Scientist: The target is an anti-restriction nuclease, possibly just one domain of it, and the binder is a nanobody.

Target sequence: MSGIENNICYQPLTWIGEGHYAQRVIVCAANKYILNNGEELIIPCVRHANPVLSTQLNVLKEAGVLDKVHCLPNNQGFIDQYYNWWSREDAYIIAKHADQIDYERNGHDRDLFSEGLY

Starting nanobody: QVQLVESGGGLVQAGGSLRLSCAASGSVSGADSMGWYRQAPGKQRELVATIQGISNTEYADSVKGRFTISRDNAKNTVYLQMNSLKPEDTAVYYCRHGSLRVGPSNSYWGQGTQVTVSS

Structure prediction before any mutation:
């Protein structure tokens, strides 16, 4: 089990005790937003481009918590079954380890796309 | 609750190297974002580098190619290797921890460590 604690493909099960790990799985896409106060907001979605995206952004703007979307290279990512957010590249590593990827539909050898999962 | 303790700052000649460490304790996860900000006298605090997971790194343009961020999740420690240091890198360097999970998001900051680069 050497190196398992540094392996993002496993989730420590600390409520069971030391040395217990579960295989991490990717559940769905999620967009990350940087709010005006500097905090991150993670919003799960079926796909990163989706029918409610502009409405969500308008609501956040009207609430005063988001003035504009900052384009960061890794804002489109995924969540695992424990609600952690992962970039496309890290989610690819996790999903590959969990045997979740339809490689033909994913179409990329380093980044995960939601088409590769569902 | 996350506590952050920085170490590794000091005085160094231009062209030299330093390695900063930030040890995190409390409710931490390998999925969390950790990174370094710096503040020089009379200037705004600025991002230097962040890391989340294995491959999700960001660097300020002014440090790309010279600084490398890395982490050891077993020790809950993030490192900043600073090479080819310049006098303009002189600042107090602060460690930051931020959760990247669905749910409440909180930021935690270390006390800062001074880096001084002499010409």
């Amino acid at each position: 089990m050497s190196g398992i604690e540094n392996n993002i493909c496993y989730q420590p099960l600390t409520w069971i005790g030391e040395g217990h790990y579960a295989q991490r799985v990717i559940v769905c896409a999620a967009n990350k937003y940087i709010l005006n106060n500097g905090e991150e907001l993670i919003i799960p979605c079926v796909r990163h481009a989706n029918p409610v995206l502009s409405t969500q952004l308008n609501v956040l703007k009207e609430a005063g918590v988001l003035d504009k979307v900052h384009c960061l290279p890794n804002n489109q990512g995924f969540i695992d079954q424990y609600y952690n957010w992962w970039s496309r590249e890290d989610a690819y590593i996790i999903a590959k380890h969990a045997d979740q990827i339809d490689y033909e539909r994913n179409g990329h050898d380093r980044d995960l796309f939601s088409e590769g999962l569902y | 609750q996350v506590q952050l303790v920085e170490s590794g700052g000091g005085l160094v000649q231009a062209g030299g190297s330093l390695r900063l460490s930030c040890a995190a304790s409390g409710s931490v996860s390998g999925a969390d974002s950790m990174g370094w900000y710096r503040q020089a006298p009379g200037k705004q605090r600025e991002l230097v580098a962040t890391i989340q997971g294995i491959s999700n790194t960001e660097y300020a343009d002014s440090v790309k190619g010279r600084f490398t961020i890395s982490r050891d999740n077993a020790k809950n420690t993030v490192y900043l290797q600073m090479n080819s240091l310049k006098p303009e890198d002189t600042a107090v360097y602060y460690c930051r921890h931020g959760s990247l999970r669905v749910g409440p998001s909180n930021s935690y900051w270390g006390q800062g460590t001074q880096v001084t680069v002499s010409s």

What is the binding site like?

Colleague: Every structure and binding change here is computed by a model that judges each variant's interface; none is measured. Numbering is sequential along each chain, without an antibody scheme. The nanobody's CDR3 lies against target strands bearing acidic Glu39 and Glu40, nonpolar Ile42, and aromatic Tyr83 and Trp85. CDR2 meets a target helix at Glu89 and Asp90, while CDR1 sits by target Trp86.

Scientist: In CDR2, Gly53 grazes target Trp86 and Asp90. If I order G53K, should I expect better or worse binding?

Colleague: Far worse. The model cannot place this variant reliably; lysine probably needs more room than the position offers.

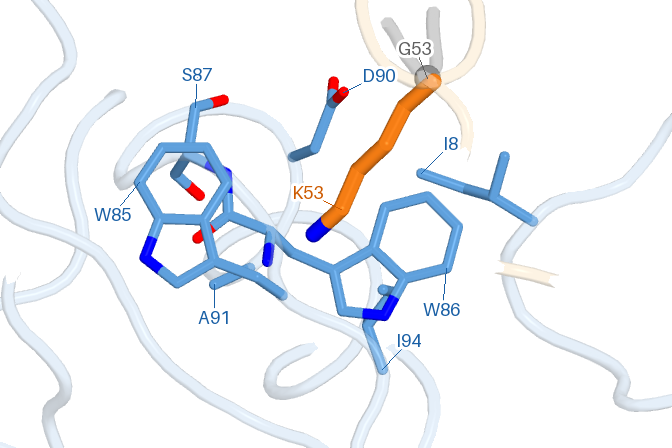
G53K overlaid on the earlier pose near target Trp86 and Asp90, with the old residue gray, the new orange and target residues blue. Dashes in these pictures mark polar contacts in a single prediction; the description keeps to bonds found in a majority of the models.

Scientist: Binder Gly30 brushes target Trp86, while binder Ile54 rests against target Ile8 and hydrogen-bonds through its backbone to Asp90. After G30S with I54P, is binding more or less avid?

Colleague: Much less avid, the prediction suggests. Ser30 skims target Ile8, and Pro54 contacts target Ile8 and Asp90 without the hydrogen bond. Proline's missing backbone NH could explain this, though neither substitution is isolated.

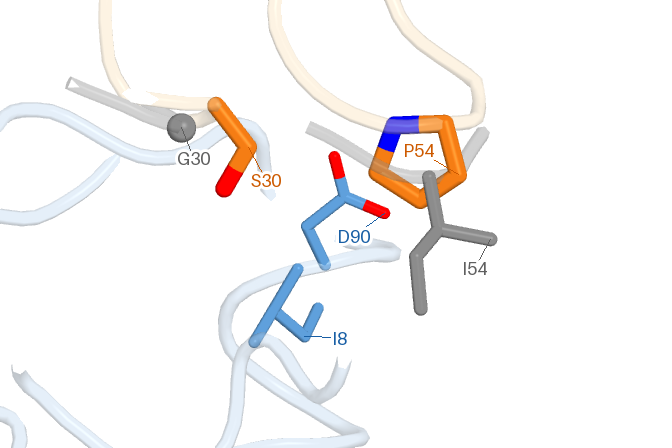
I54P and G30S beside target Ile8 and Asp90.

Scientist: Binder Ser55 touches target Glu89 and hydrogen-bonds to Asp90 through both backbone and side chain. Does S55R weaken or strengthen the association?

Colleague: It greatly weakens the predicted association, leaving no dependable pose. Arginine complements the acidic helix in charge, but probably cannot reproduce serine's short-range bonding.

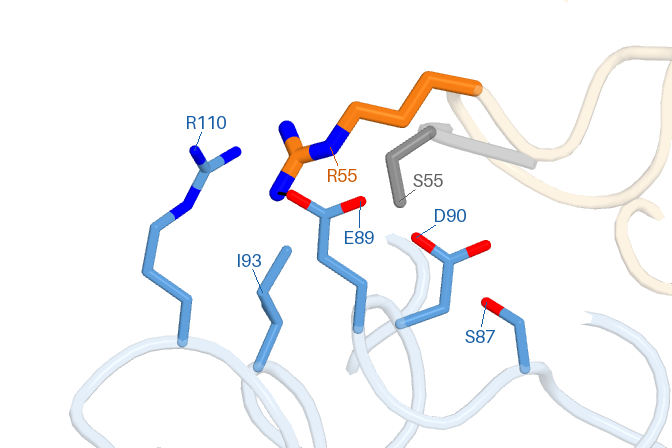
S55R near target Glu89, Asp90 and Arg110.

Scientist: I54S replaces the side chain against target Ile8. L100I changes a CDR3 leucine that contacts target Lys32, Glu40 and Trp85, pairing backbones with the last. True or false: together they change binding very little.

Colleague: False; predicted binding deteriorates sharply, and the placement becomes uncertain. Lost nonpolar contact at 54 or branching close to the backbone at 100 could be responsible.

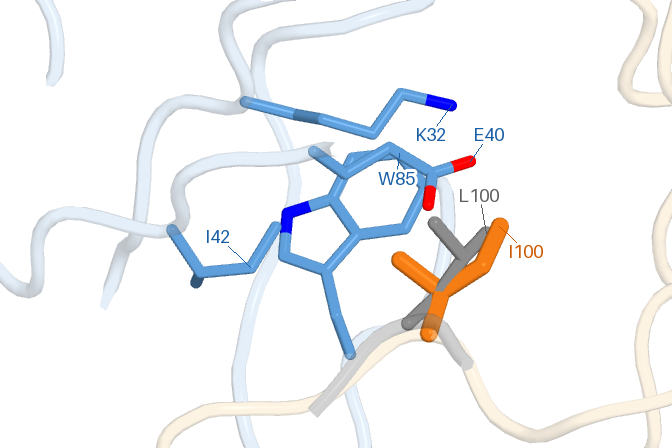
L100I among target Lys32, Glu40, Ile42 and Trp85.

Scientist: G30N changes the glycine near target Trp86, and R96F replaces a CDR3 arginine salt-bridged to target Glu40. Which binds more tightly, this double variant or the starting design?

Colleague: The starting design, by a wide predicted margin. Asn30 hydrogen-bonds to target Arg24, but Phe96 finds no lasting partner. The pose shifts, and binder Val102 and Ser107 lose contacts with target Ile42 and Glu39, respectively. Losing the salt bridge plausibly contributes.

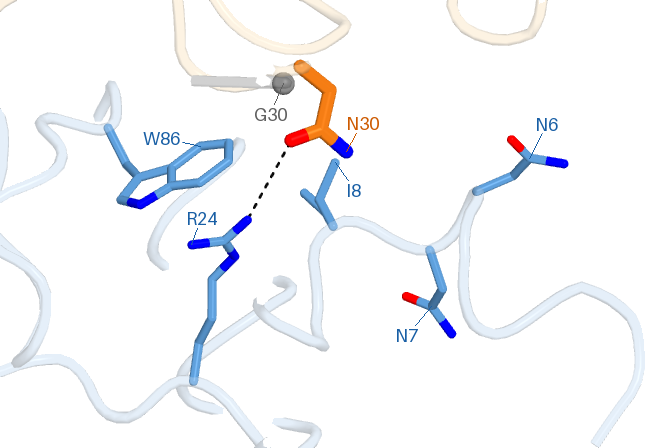
G30N near target Ile8, Arg24 and Trp86.

Scientist: Binder Arg101 lies along target Tyr83 and Asn84, hydrogen-bonding to Asn84 and the Tyr82 backbone. Would R101S, with G53N beside target Asp90, outcompete the starting design?

Colleague: No, it is predicted to lose heavily, with no trustworthy pose. Crowding at 53 and lost reach at 101 are both possible causes.

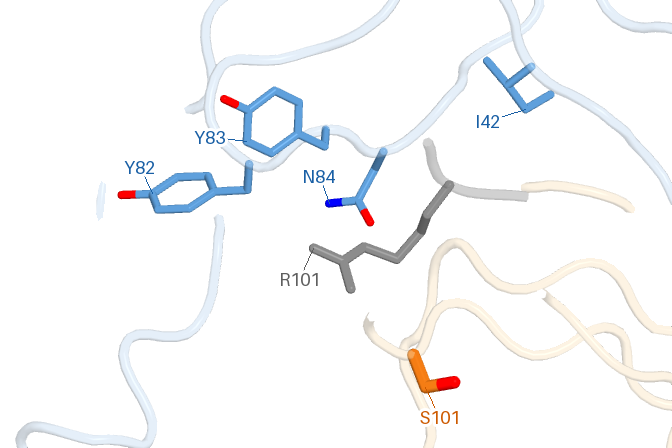
R101S overlaid on the earlier pose beside target Tyr82, Tyr83 and Asn84.

Scientist: In CDR3, Pro104 has no stable target contact, and Asn106 only grazes target Glu39. Does P104R with N106T bind better or worse?

Colleague: Better in the prediction, making it the current lead. Arg104 lies against target Leu35 and salt-bridges Glu39, while Thr106 remains marginal. Binder Gly103 and Ser105 gain backbone bonds to target Ile42 and Glu40, though binder Ser107 loses its hydrogen bond. Charge pairing and a backbone freed from proline may both help, but the substitutions are not separated.

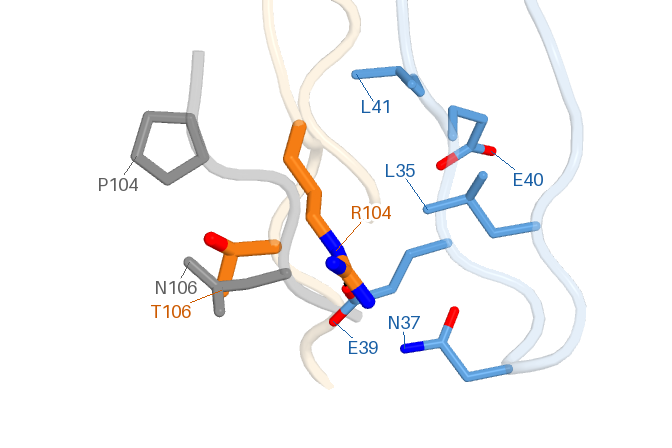
P104R and N106T near target Leu35, Glu39 and Glu40.

Scientist: Binder Gly103 now pairs backbones with target Ile42. After G103M, is binding more or less avid?

Colleague: Far less avid, as modelled. Met103 merely brushes target Tyr83, and both that backbone bond and binder Arg96's salt bridge disappear. Close strand pairing seems to need glycine's size or flexibility.

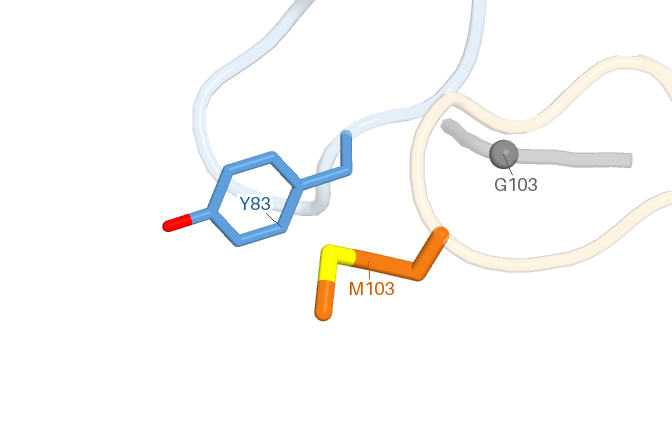
G103M beside target Tyr83, with the old binder overlaid on the new pose.

Scientist: Binder Arg101 still contacts target Tyr83 and Asn84. Does R101K weaken or strengthen the association?

Colleague: Neither, by prediction, so the lead stays. Lys101 keeps the hydrogen bond to target Asn84 and adds one to the Tyr82 backbone. Either long, positive side chain apparently serves.

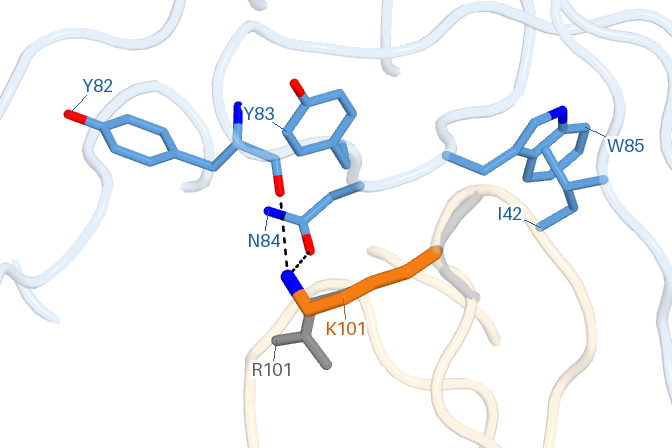
R101K beside target Tyr82, Tyr83 and Asn84.

Scientist: In this lead, Ser55 retains both hydrogen bonds to target Asp90. True or false: S55R here changes binding very little.

Colleague: False; computed binding deteriorates. Arg55 loses both bonds and scarcely reaches target Glu89, again suggesting that fit matters more than charge here.

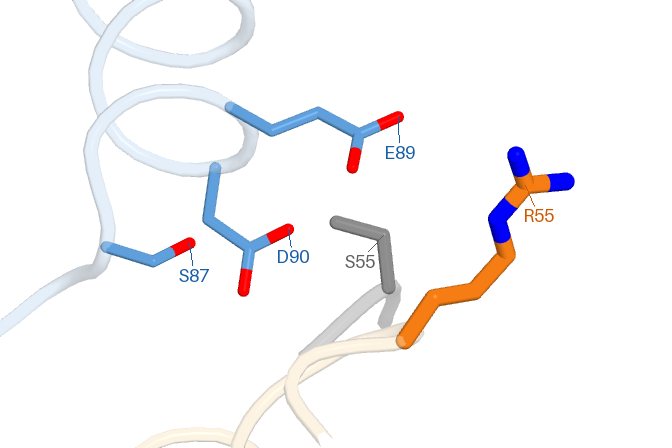
S55R near target Ser87, Glu89 and Asp90.

Scientist: Binder Ser107 lightly touches target Glu39. Which binds more tightly, S107D or the current lead?

Colleague: The lead, by a large computed margin. Asp107 makes no persistent contact, and binder Ser105 loses its side-chain contacts with target Glu40. Repulsion from the acidic strand is a likely cause.

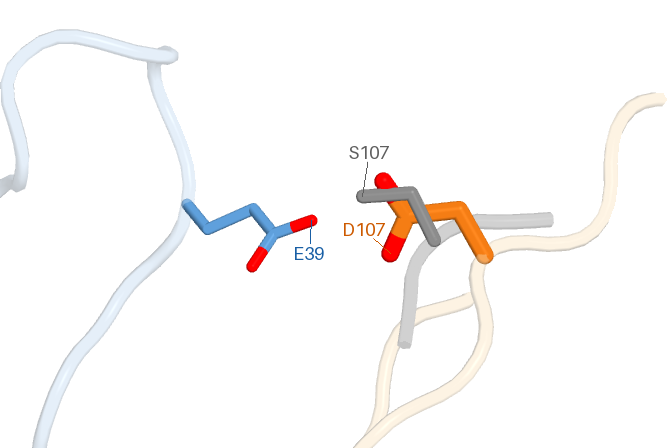
S107D beside target Glu39.

Scientist: Take G30I, at the glycine skimming target Trp86, together with R101K, at the arginine against target Tyr83 and Asn84. Would that outcompete the lead?

Colleague: Yes, it is predicted to, and both substitutions carry forward. Ile30 nestles against target Ile8, binder Ile54 gains contact with target Ile93, and Lys101 bonds as it does alone. Since R101K alone looks neutral, the new nonpolar contact from G30I probably supplies the gain.

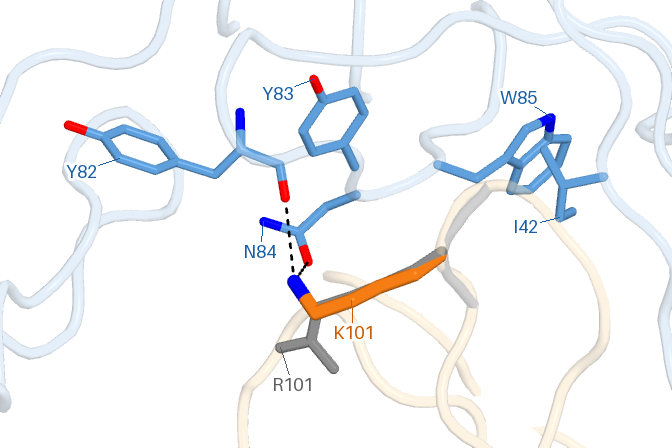
R101K with target Tyr82, Tyr83, Asn84 and Trp85.

Scientist: Val28 in CDR1 makes no sustained target contact. Would V28I bind better or worse?

Colleague: Neither; predicted binding is about the same, and valine stays. Ile28 also sits clear of the target, presumably leaving its extra carbon nothing to touch.

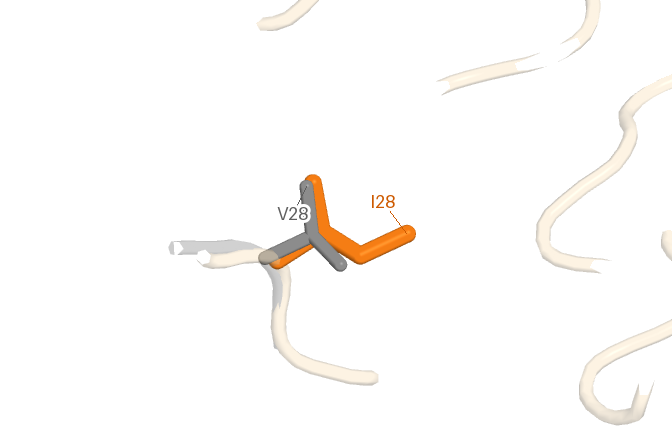
V28I, with no target residue close enough to draw.

Scientist: Binder Ala31 sits against target Asn84 and Trp86, and binder Asn56 against target Ser87. After A31W with N56D, is binding more or less avid?

Colleague: Less avid, the model suggests. Trp31 reaches target Asn6, Ile8 and Trp86, but binder Ile30 loses target Ile8 and binder Gln52 loses target Trp85. Asp56 hydrogen-bonds to target Ser87 while approaching negative Glu89 and Asp90. Bulk, repulsion or both may be responsible.

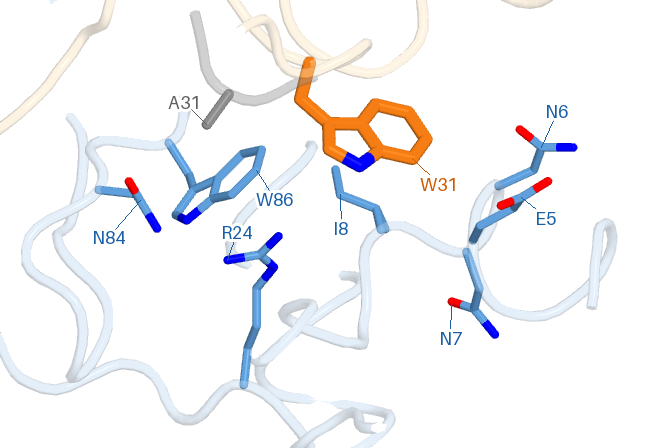
A31W near target Asn6, Ile8, Asn84 and Trp86.

Scientist: Binder Ser105 hydrogen-bonds to both the backbone and side chain of target Glu40. Does S105N weaken or strengthen the association?

Colleague: It strengthens the predicted association and becomes the current lead. Asn105 keeps only the bonds to that backbone, while binder Lys101 gains packing against target Asn84. These contacts don't clearly explain the improvement.

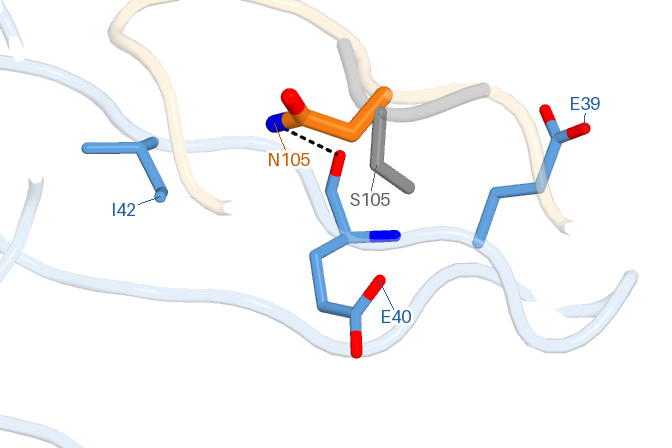
S105N beside target Glu39, Glu40 and Ile42.

Scientist: Binder Ser33 has no regular target partner, while binder Arg96 salt-bridges target Glu40. True or false: S33E with R96P changes binding very little.

Colleague: False; modelled binding falls steeply, with no reliable pose. The pair removes a positive charge and adds a negative one near target Glu40, and proline may distort the base of CDR3. Either substitution could be responsible.

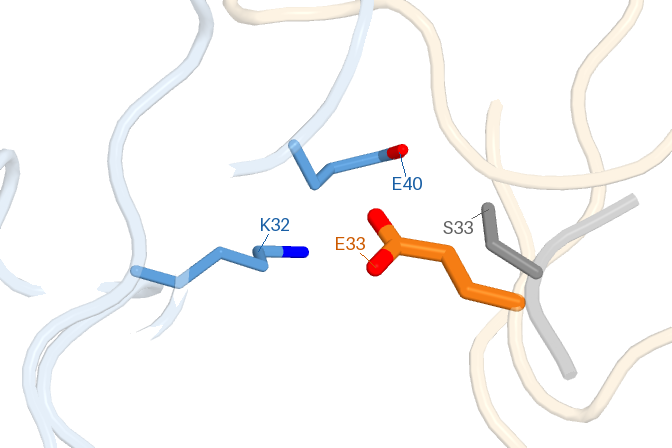
S33E overlaid on the earlier pose near target Lys32 and Glu40.

Scientist: Binder Val102 nestles among target Pro44, Ile79 and Tyr83, pairing backbones with that tyrosine. Which binds more tightly, V102I or the current lead?

Colleague: Neither; their predictions look equivalent, so valine remains. Ile102 makes the same contacts, suggesting that an extra carbon fits but adds little.

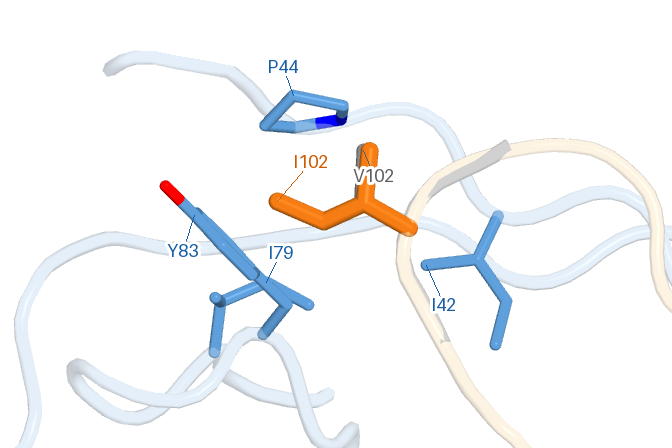
V102I among target Pro44, Ile79 and Tyr83.

Scientist: Which design comes out best overall?

Colleague: The one carrying G30I, R101K, P104R, S105N and N106T. Its interface is confidently modelled, and it is predicted to bind far better than the start.

Final nanobody: QVQLVESGGGLVQAGGSLRLSCAASGSVSIADSMGWYRQAPGKQRELVATIQGISNTEYADSVKGRFTISRDNAKNTVYLQMNSLKPEDTAVYYCRHGSLKVGRNTSYWGQGTQVTVSS

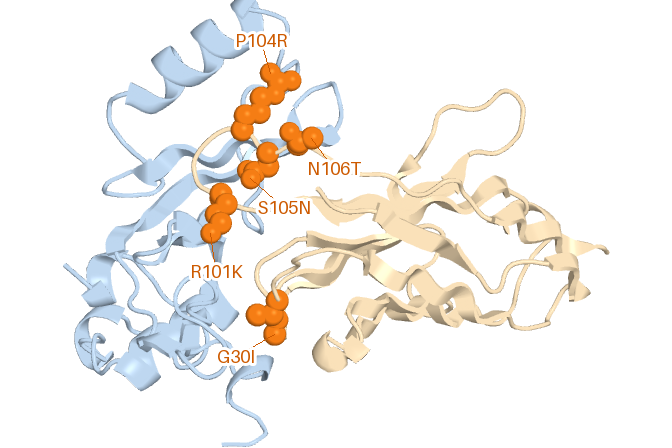
The final complex, with the target pale blue, the binder pale orange and side chains that differ from the start as orange spheres.

Scientist: So what does this target want from a binder?

Colleague: The predictions favor a CDR3 that pairs backbones with the target's strands, using leucine at 100, valine or isoleucine at 102, glycine at 103 and asparagine at 105. They favor binder arginines at 96 and 104 facing target Glu40 and Glu39, and lysine or arginine at 101 reaching target Asn84. In the other loops, they prefer isoleucines at 30 and 54 against target Ile8, and serine at 55 bonding to target Asp90.

They disfavor long side chains at binder positions 53, 55 and 103, and negative charge at 107. Paired substitutions also caution, less conclusively, against bulk at 31, proline at 54, replacing Arg96, and acidic residues at 33 or 56.